# Shaping a minibinder for type III pantothenate kinase

The target is a bacterial type III pantothenate kinase: MILVIDIGNTNIVLGVYEGDKLLHNWRLSTSRQSTTDEYGVMIYNLFTMTKLSVKDIEGVILSSVVPPIMHTMEMLCKKYLNKAPLIVGPGVKTGLNIRIENPREVGADRIVNAVAAIELYGGLKPLVVVDFGTATTFDVIDVKGNYIGGAIVPGIGISTEALYQRAAKLPRIELTKPKSVIGRNTVHSMQAGIIFGYAGQVDGIVDRITNEVGAEPTVIATGGMAELIASESRTIDTTNPLLTLEGLRLIYNRNKL

The starting design is an 82-residue minibinder: DDDDALEPEIFRVPDRRDRRKRNFYLARYNRNTLEADVYRMDMNLRDGSADYTYLETLRAGENTADPIQTLAQRAIRRLEAQ

Modelled complex:
């Protein structure tokens, strides 16, 4: 079995694969202040809850956009799993051709998603990956499988929190889809603007990508908000909440000996 | 028991009185009931074990975006207010 770890700004997501089958996945909140041993106890207890043994892990792959936590998690893998992890970065075989001005500036998470998207959804059409994470990202893959660029906007969580933090008299809200785009109270107005606004943002950006690449892409959405936004988007073709974990599995397999 | 429907998340809440103190919690979200049981997680760093104390059950609505994250954030805010 292999352990795949996606270290994000908000969450650390873990998956255990046996071959191509995901057996379990877990979420930890990201904390720069947590120690190797604290994360070790968390992971040990998650394994125990699912009747897995750490000794059954034959290899580990990490992806991180948070450098201090990458080091902490690398030490965890060595101490608690007795494995040196494969870290997504320079020198790792991804199979992805990156055709932008500075390929090294593309975050590991976007590379991992692109690798998975090509494998699972690649064909005769361009691909667009929409990831509703801390940022909302659009990543464009041409018909030849080249990563050709994308767009980045503030994520839904950042936008929602900014309204609460920066606007007088606006409450903190939980995001639910209201019945109507015309909200009849402040909470419903904020919910409608965020949910329907992000669906419209996706459609508007995908329309511009379609015109620029000259063909209708396959649009794959991922991230915790993907299903709700997809229900209101006309351009999202499918959702895959496990896209990043699949990408990590694929990259691990390209690099194991 | 429907273990396949349970989605655990471990999260940390900063202590309002001592920001260096680390308080860990477990939320176990059930996709079928739309509920999360929240526990305080007391770590033993010497042997790697943890003790869990049930605190409360939280419920998401059917139209709640990202219910795991929403319930975890609700729990964090309630615990920070204590």
């Amino acid at each position: 079995m292999i352990l795949v770890i996606d270290i994000g700004n908000t969450n650390i997501v873990l998956g255990v694969y046996e071959g191509d089958k995901l057996l379990h996945n877990w979420r930890l909140s990201t904390s720069r202040q947590s120690t190797t041993d604290e994360y070790g106890v968390m992971i040990y207890n998650l394994f125990t809850m699912t009747k897995l043994s750490v000794k059954d892990i034959e290899g580990v792959i990490l992806s991180s956009v948070v450098p201090p936590i990458m080091h902490t998690m690398e030490m965890l893998c060595k101490k608690y799993l007795n494995k040196a992890p494969l870290i997504v970065g320079p020198g790792v075989k991804t199979g992805l051709n990156i055709r932008i001005e500075n390929p090294r500036e593309v975050g590991a998470d976007r590379i991992v998603n692109a690798v998975a998207a090509i494998e699972l959804y690649g064909g005769l059409k361009p691909l667009v990956v929409v990831d509703f994470g801390t940022a909302t990202t659009f990543d464009v893959i041409d018909v030849k499988g080249n990563y050709i660029g994308g767009a980045i906007v503030p994520g839904i969580g950042i936008s929602t929190e900014a309204l609460y933090q920066r606007a007088a008299k606006l409450p903190r809200i939980e995001l639910t889809k209201p019945k109507s785009v015309i909200g009849r109270n402040t909470v419903h107005s904020m919910q409608a603007g965020i949910i329907f606004g992000y669906a419209g943002q996706v459609d508007g950006i995908v329309d511009r990508i379609t015109n620029e690449v000259g063909a209708e892409p396959t649009v794959i959405a991922t991230g915790g908000m993907a299903e709700l936004i997809a229900s209101e988007s006309r351009t999202i073709d499918t959702t895959n909440p496990l896209l990043t974990l699949e990408g990590l599995r694929l990259i691990y397999n390209r690099n194991k000996l | 028991d429907d273990d396949d429907a349970l989605e655990p998340e471990i999260f940390r809440v900063p202590d309002r009185r001592d920001r260096r103190k680390r308080n860990f919690y477990l939320a176990r979200y059930n996709r079928n009931t739309l509920e999360a049981d929240v526990y305080r997680m007391d770590m033993n760093l010497r042997d790697g074990s943890a003790d869990y104390t049930y605190l409360e059950t939280l419920r998401a609505g059917e139209n709640t975006a990202d219910p795991i994250q929403t319930l975890a954030q609700r729990a964090i805010r309630r615990l920070e207010a204590q």

The binder's first strand pairs with a target strand at Arg27 and Ser29, while its sheet covers a target helix carrying Glu38, Met42, Asn45 and Met49. A binder loop and helix reach a second patch around target Glu174, Leu175 and Met225.

All structures and binding outcomes here come from computation, and none has been measured. Each mutant is built from, and compared with, the best design so far, called the working design.

## 1. What does E9I do on the pairing strand?

Binder Glu9 rests against target Arg27. With isoleucine there, the mutant is a better predicted binder and becomes the working design.

Ile9 keeps that contact, while binder Arg12 loses a backbone hydrogen bond to target Ser29. The contacts don't explain the gain, though isoleucine's preference for strands may help.

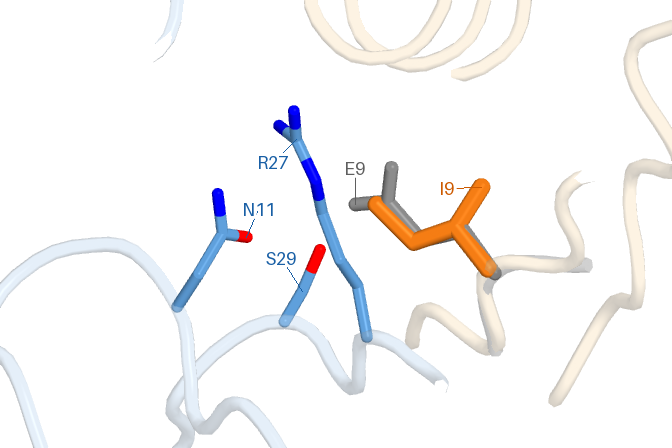
E9I, with the old side chain in gray, the new one in orange and target Asn11, Arg27 and Ser29 in blue. These views use one predicted model apiece and draw its polar contacts as dashes; the text follows the consensus of the predictions, so the two can differ.

## 2. How do I9K, F11K, N63Q and R77Q fare together?

Binder Ile9 touches target Arg27, and Phe11 grazes target Ser29. Binder Asn63 shares a backbone hydrogen bond with target Lys177, and Arg77 forms a salt bridge with target Glu174 beside Arg172.

This mutant is a far poorer predicted binder, with no reliable placement on the target. Lys9 may repel target Arg27, but the four substitutions cannot be separated.

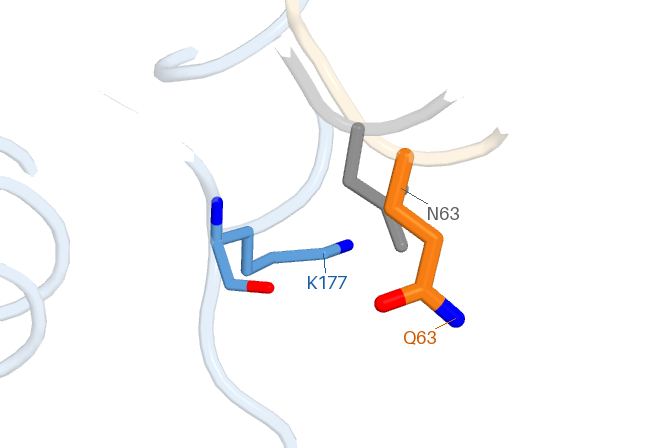
N63Q near target Lys177, with the mutant overlaid on the working design's pose.

## 3. What happens with R22L?

Binder Arg22, on the second strand, forms a salt bridge with target Glu38 and hydrogen-bonds to the backbone of target Gln33. Leucine makes a poorer predicted binder, so arginine stays.

Leu22 only brushes target Ser31, Gln33 and Ser34. Binder Ile10 and Arg12 gain hydrogen bonds to target Ser29, but these apparently cannot replace a long, positive side chain at this polar spot.

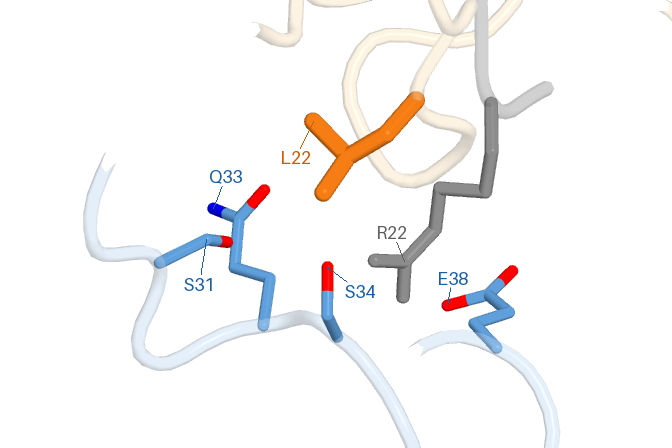
R22L beside target Ser31, Gln33, Ser34 and Glu38.

## 4. Where do P8M, N44Y and Q69S lead?

Binder Pro8 lies against target Trp26 and Leu46, Asn44 skims target Val41, and Gln69 hydrogen-bonds to target Asn11. Predicted binding is about the same, and the working design stands.

Met8 keeps target Trp26 and adds a backbone hydrogen bond with target Arg27. Tyr44 finds no lasting contact, and Ser69 gives up the bond to target Asn11. Gains and losses may cancel.

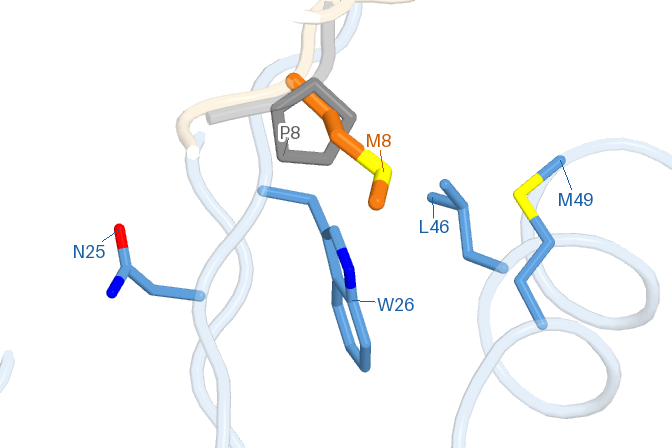
P8M among target Asn25, Trp26, Leu46 and Met49.

## 5. What does Y52S change?

On the fourth strand, binder Tyr52 hydrogen-bonds to target Asn45 and leans on target Met49. The serine mutant is a poorer predicted binder and is set aside.

Ser52 has no steady contact, and binder Leu26 and Met41 also lose touch with target Met49 and Asn45, respectively. The large ring probably supports the packing around it.

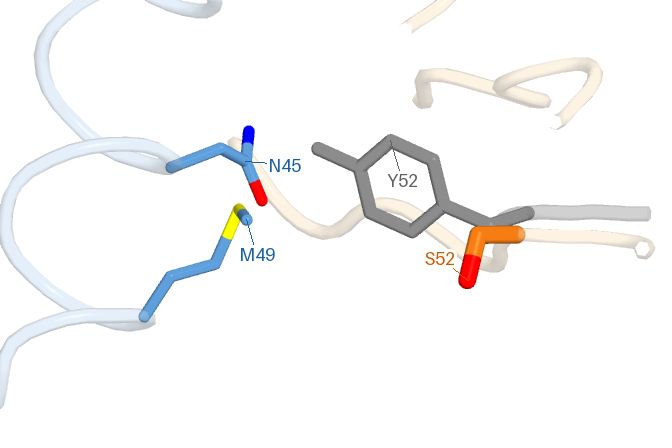
Y52S opposite target Asn45 and Met49.

## 6. How does the interface respond to R74E?

Arg74, on the binder's helix, makes a salt bridge with target Glu174. Reversing its charge gives a poorer predicted binder, which is not kept.

Glu74 finds no stable partner. Binder Thr64 gains a hydrogen bond to target Glu174, but binder Arg77 loses its bridge there, and loop contacts with target Leu175 and Lys177 loosen. Repulsion between the two glutamates is a likely cause.

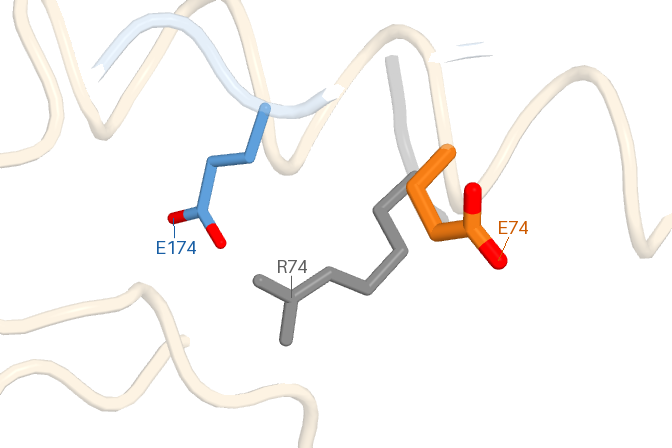
R74E facing target Glu174.

## 7. Does F24Y make a difference?

Binder Phe24 sits on target Glu38 and Met42. With tyrosine, the mutant is about as good a predicted binder as the working design, which stays unchanged.

Tyr24 preserves the packing and adds hydrogen bonds to target Ser34 and Glu38. These may only repay the cost of taking polar groups out of water.

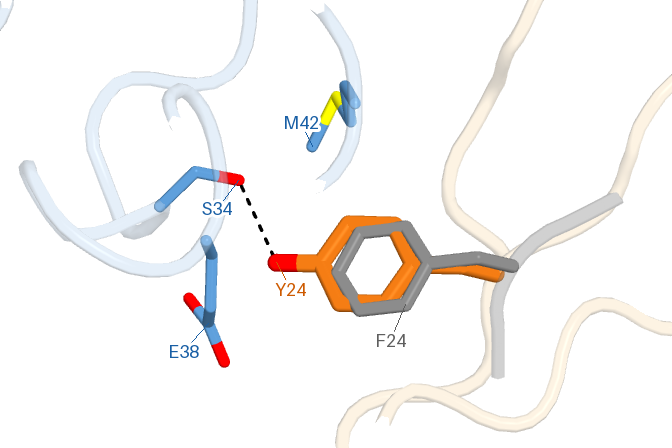
F24Y with target Ser34, Glu38 and Met42.

## 8. What comes of P8W, F24E and S49L?

Binder Pro8 meets target Trp26 and Leu46, Phe24 covers target Glu38 and Met42, and Ser49 lightly touches target Val41 and Asn45. The combination is a much poorer predicted binder.

No dependable complex emerges. Glu24 would put a negative charge beside target Glu38, a plausible cause, though the bulk of Trp8 or Leu49 could contribute.

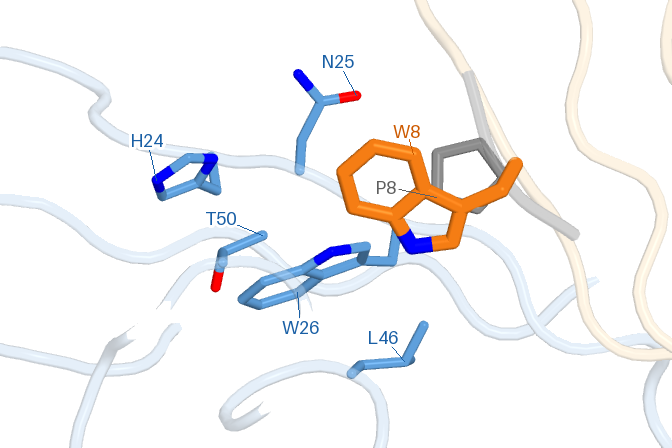
P8W superimposed on the working design's pose, with target His24, Asn25, Trp26, Leu46 and Thr50.

## 9. What is the effect of R22M, A65Q and R74K?

Binder Arg22 and Arg74 form salt bridges with target Glu38 and Glu174, respectively. Binder Ala65 nestles among target Leu175, Met225 and Leu228, with a backbone hydrogen bond to the first. The result is a far poorer predicted binder.

Lys74 keeps its bridge, but Met22 only grazes target Gln33, and Gln65 loses target Leu175. The missing charge at 22 and crowding at 65 may both matter.

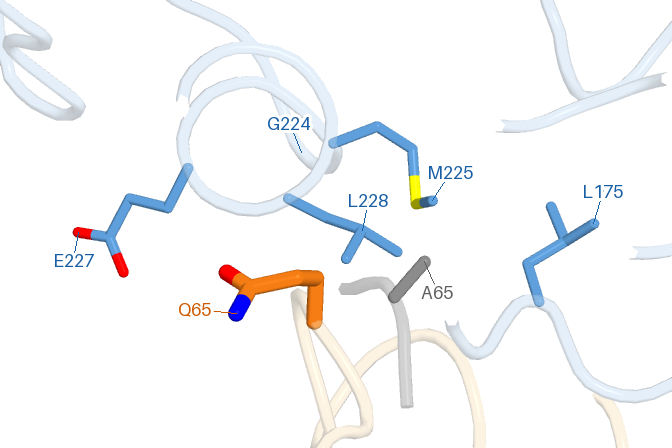
A65Q among target Leu175, Gly224, Met225, Glu227 and Leu228.

## 10. How do D3E, P8R and F24Y combine?

Binder Asp3 has no steady contact, Pro8 touches target Trp26 and Leu46, and Phe24 lies on target Glu38 and Met42. This mutant is a better predicted binder, and all three substitutions carry forward.

Glu3 reaches target His24. Arg8 keeps proline's contacts and adds a backbone hydrogen bond with target Arg27, while Tyr24 bonds to target Ser34 and Glu38. Since F24Y alone changes little, the gain probably involves the other substitutions or their combination.

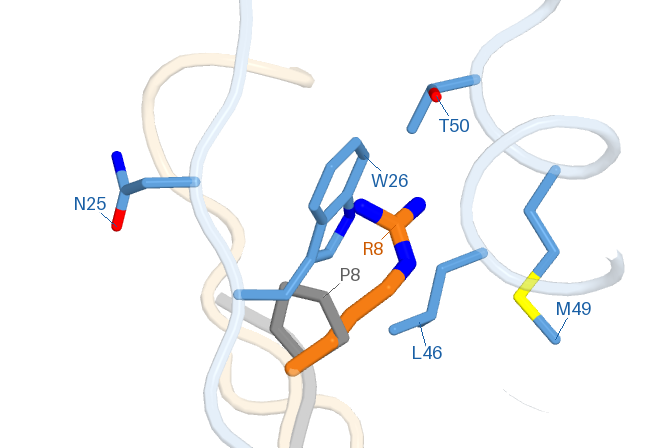
P8R near target Asn25, Trp26, Leu46, Met49 and Thr50.

## 11. What follows from R8L, Y24Q and Y52V?

Binder Arg8 lies along target Trp26 and Leu46. Tyr24 contacts target Ser34, Glu38 and Met42, and Tyr52 contacts target Asn45 and Met49. Replacing all three yields a much poorer predicted binder.

Leu8 retains the backbone bond, but Gln24 holds only target Met42, Val52 has no lasting contact, and binder Arg22 loses its salt bridge. Removing both rings likely undermines packing on the target helix.

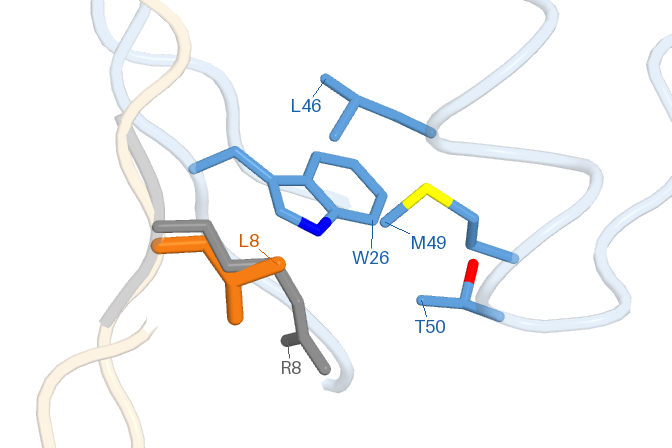
R8L beside target Trp26, Leu46, Met49 and Thr50.

## 12. What do E3A, R22M, I68T and R77K do?

Binder Glu3 touches target His24, Arg22 pairs with target Glu38, Ile68 skims target Arg27, and Arg77 lies against target Arg172. The mutant is a far poorer predicted binder.

Ala3 loses its contact, and Met22, Thr68 and Lys77 make only glancing ones. Losing the bridge to target Glu38 fits the R22L result, although the other substitutions may add to the drop.

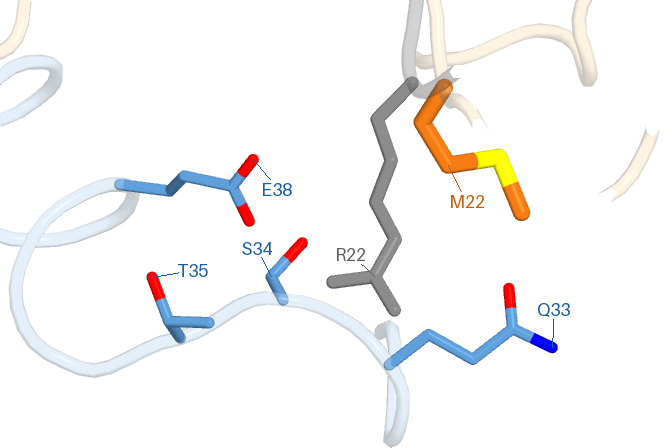
R22M with target Gln33, Ser34, Thr35 and Glu38.

## 13. How does the sheet take I10L, M41Q, M43E and A50E?

Binder Ile10 pairs with the target strand and sits against target Leu28, Met42 and Leu46. Met43 covers target Glu38, Val41 and Met42, while binder Met41 and, faintly, Ala50 touch target Asn45.

A far poorer predicted binder results, with no convincing docked arrangement. New negative charges on a largely nonpolar face, especially near target Glu38, may be responsible.

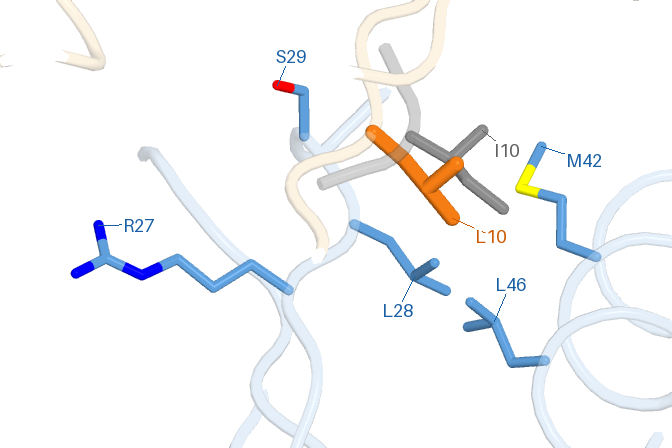
I10L overlaid on the working design's pose, with target Arg27, Leu28, Ser29, Met42 and Leu46.

## 14. Where do R12P, R19G, Y52F and N63G leave the design?

Binder Arg12 brushes the target loop around Gln33, and binder Arg19 has no steady contact. Tyr52 meets target Asn45 and Met49, and Asn63 shares a backbone bond with target Lys177. The mutant is a better predicted binder and takes over as the working design.

Phe52 keeps target Met49 without the hydrogen bond to target Asn45, suggesting that the ring matters more than the hydroxyl. Pro12 and Gly63 make only faint contacts and Gly19 no steady one, while binder Met41 gains target Val41 and Met42. Closer packing may help, but no single substitution can be credited.

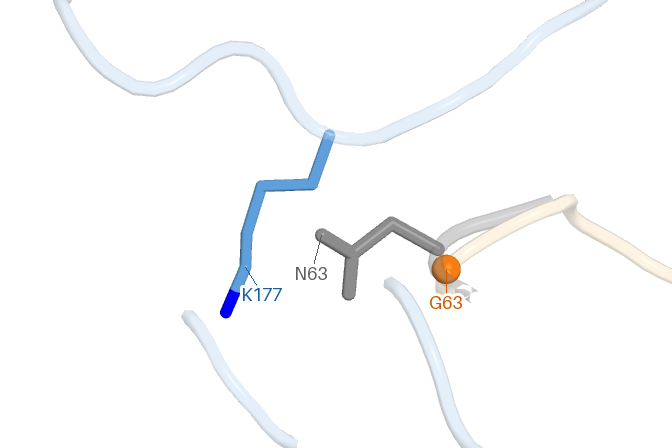
N63G next to target Lys177.

## 15. What happens with L26T, M43I, N44E and R77E?

Binder Leu26 touches target Met49, Met43 spans target Glu38, Val41 and Met42, and Asn44 grazes target Val41. Binder Arg77 bridges to target Glu174. Together, the substitutions make a much poorer predicted binder.

Its position on the target is uncertain. Thinner packing on the target helix could be the cause, as could repulsion between Glu77 and target Glu174.

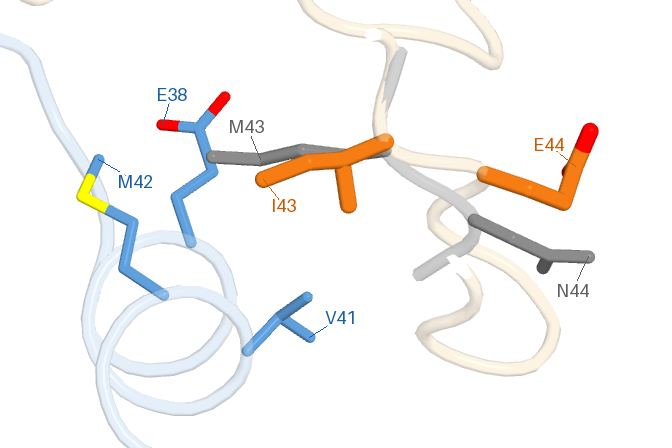
M43I and N44E near target Glu38, Val41 and Met42.

## 16. How do F11N, L45E, F52L and Q69V play out?

Binder Phe11 skims target Ser29, Leu45 rests on target Asp37 and Glu38, Phe52 meets target Met49, and Gln69 hydrogen-bonds to target Asn11. This is a far poorer predicted binder.

There is no trustworthy pose to inspect. Glu45 would face two acidic target residues, and the lost rings or hydrogen bond may also count.

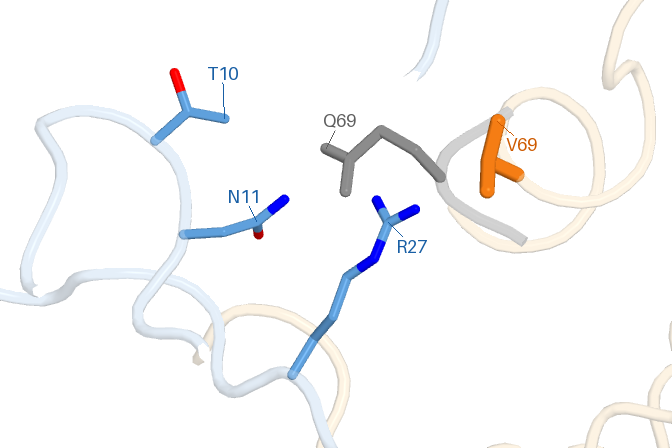
Q69V placed on the working design's pose, with target Thr10, Asn11 and Arg27.

## 17. What about I9K, S49N and D66V?

Binder Ile9 lies against target Arg27, and Ser49 brushes target Val41 and Asn45. Binder Asp66 forms a salt bridge with target Arg27 and touches target Gly224. The mutant proves a much poorer predicted binder and cannot be placed reliably.

Adding a positive charge near target Arg27 while removing a negative one is probably unfavorable, though neither substitution is tested alone.

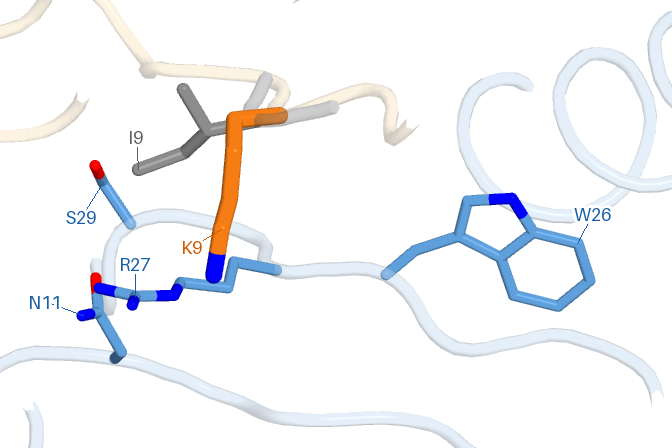
I9K superimposed on the working design's pose, with target Asn11, Trp26, Arg27 and Ser29.

## 18. What does L45F do?

Leu45, in a binder loop, rests on target Asp37 and Glu38. Phenylalanine leaves predicted binding about level, so leucine stays.

Phe45 keeps both contacts and also reaches target Val41. The extra surface may be too exposed to add much.

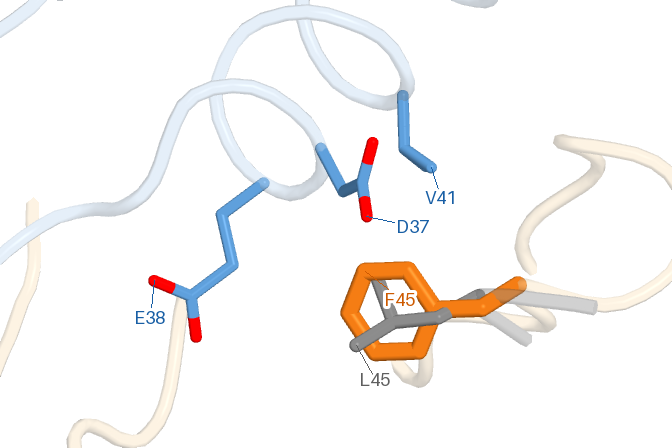
L45F beside target Asp37, Glu38 and Val41.

## What this target wants from a binder

The best design overall is mutant 14, a far better predicted binder than the starting design. It carries D3E, P8R, E9I, R12P, R19G, F24Y, Y52F and N63G.

Its sequence is: DDEDALERIIFPVPDRRDGRKRNYYLARYNRNTLEADVYRMDMNLRDGSADFTYLETLRAGEGTADPIQTLAQRAIRRLEAQ

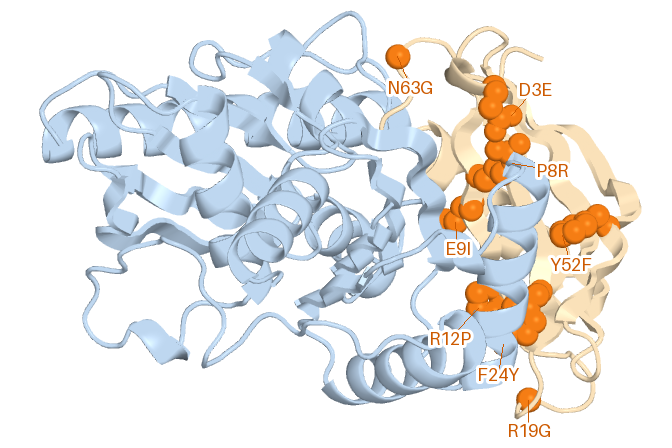
The final complex, with the target in pale blue, the binder in pale orange and side chains that differ from the start as orange spheres.

Along the pairing strand, the predictions favor backbone hydrogen bonds from binder positions 8 and 10, with Ile10 against target Leu28, Met42 and Leu46. Isoleucine is preferred to glutamate at 9, the only gain traced to a single substitution.

Over the target helix, they favor Arg22 for its salt bridge to target Glu38, and aromatic rings at binder positions 24 and 52, where phenylalanine and tyrosine both appear to serve. Nonpolar binder residues Leu26, Met41, Met43 and Leu45 complete that face, though the evidence for them comes mostly from combined substitutions.

Elsewhere, they favor a positive side chain at binder position 74, opposite target Glu174. The best design also keeps Arg77 beside it, a small Ala65 against target Leu175 and Met225, and Asp66 paired with target Arg27.

The predictions argue against shrinking the rings or replacing binder Arg22 with a nonpolar residue. They also disfavor an acid facing target Glu174 and, less certainly, acids near target Asp37 and Glu38 or lysine beside target Arg27. An added contact alone, as with F24Y or L45F, need not make a better predicted binder.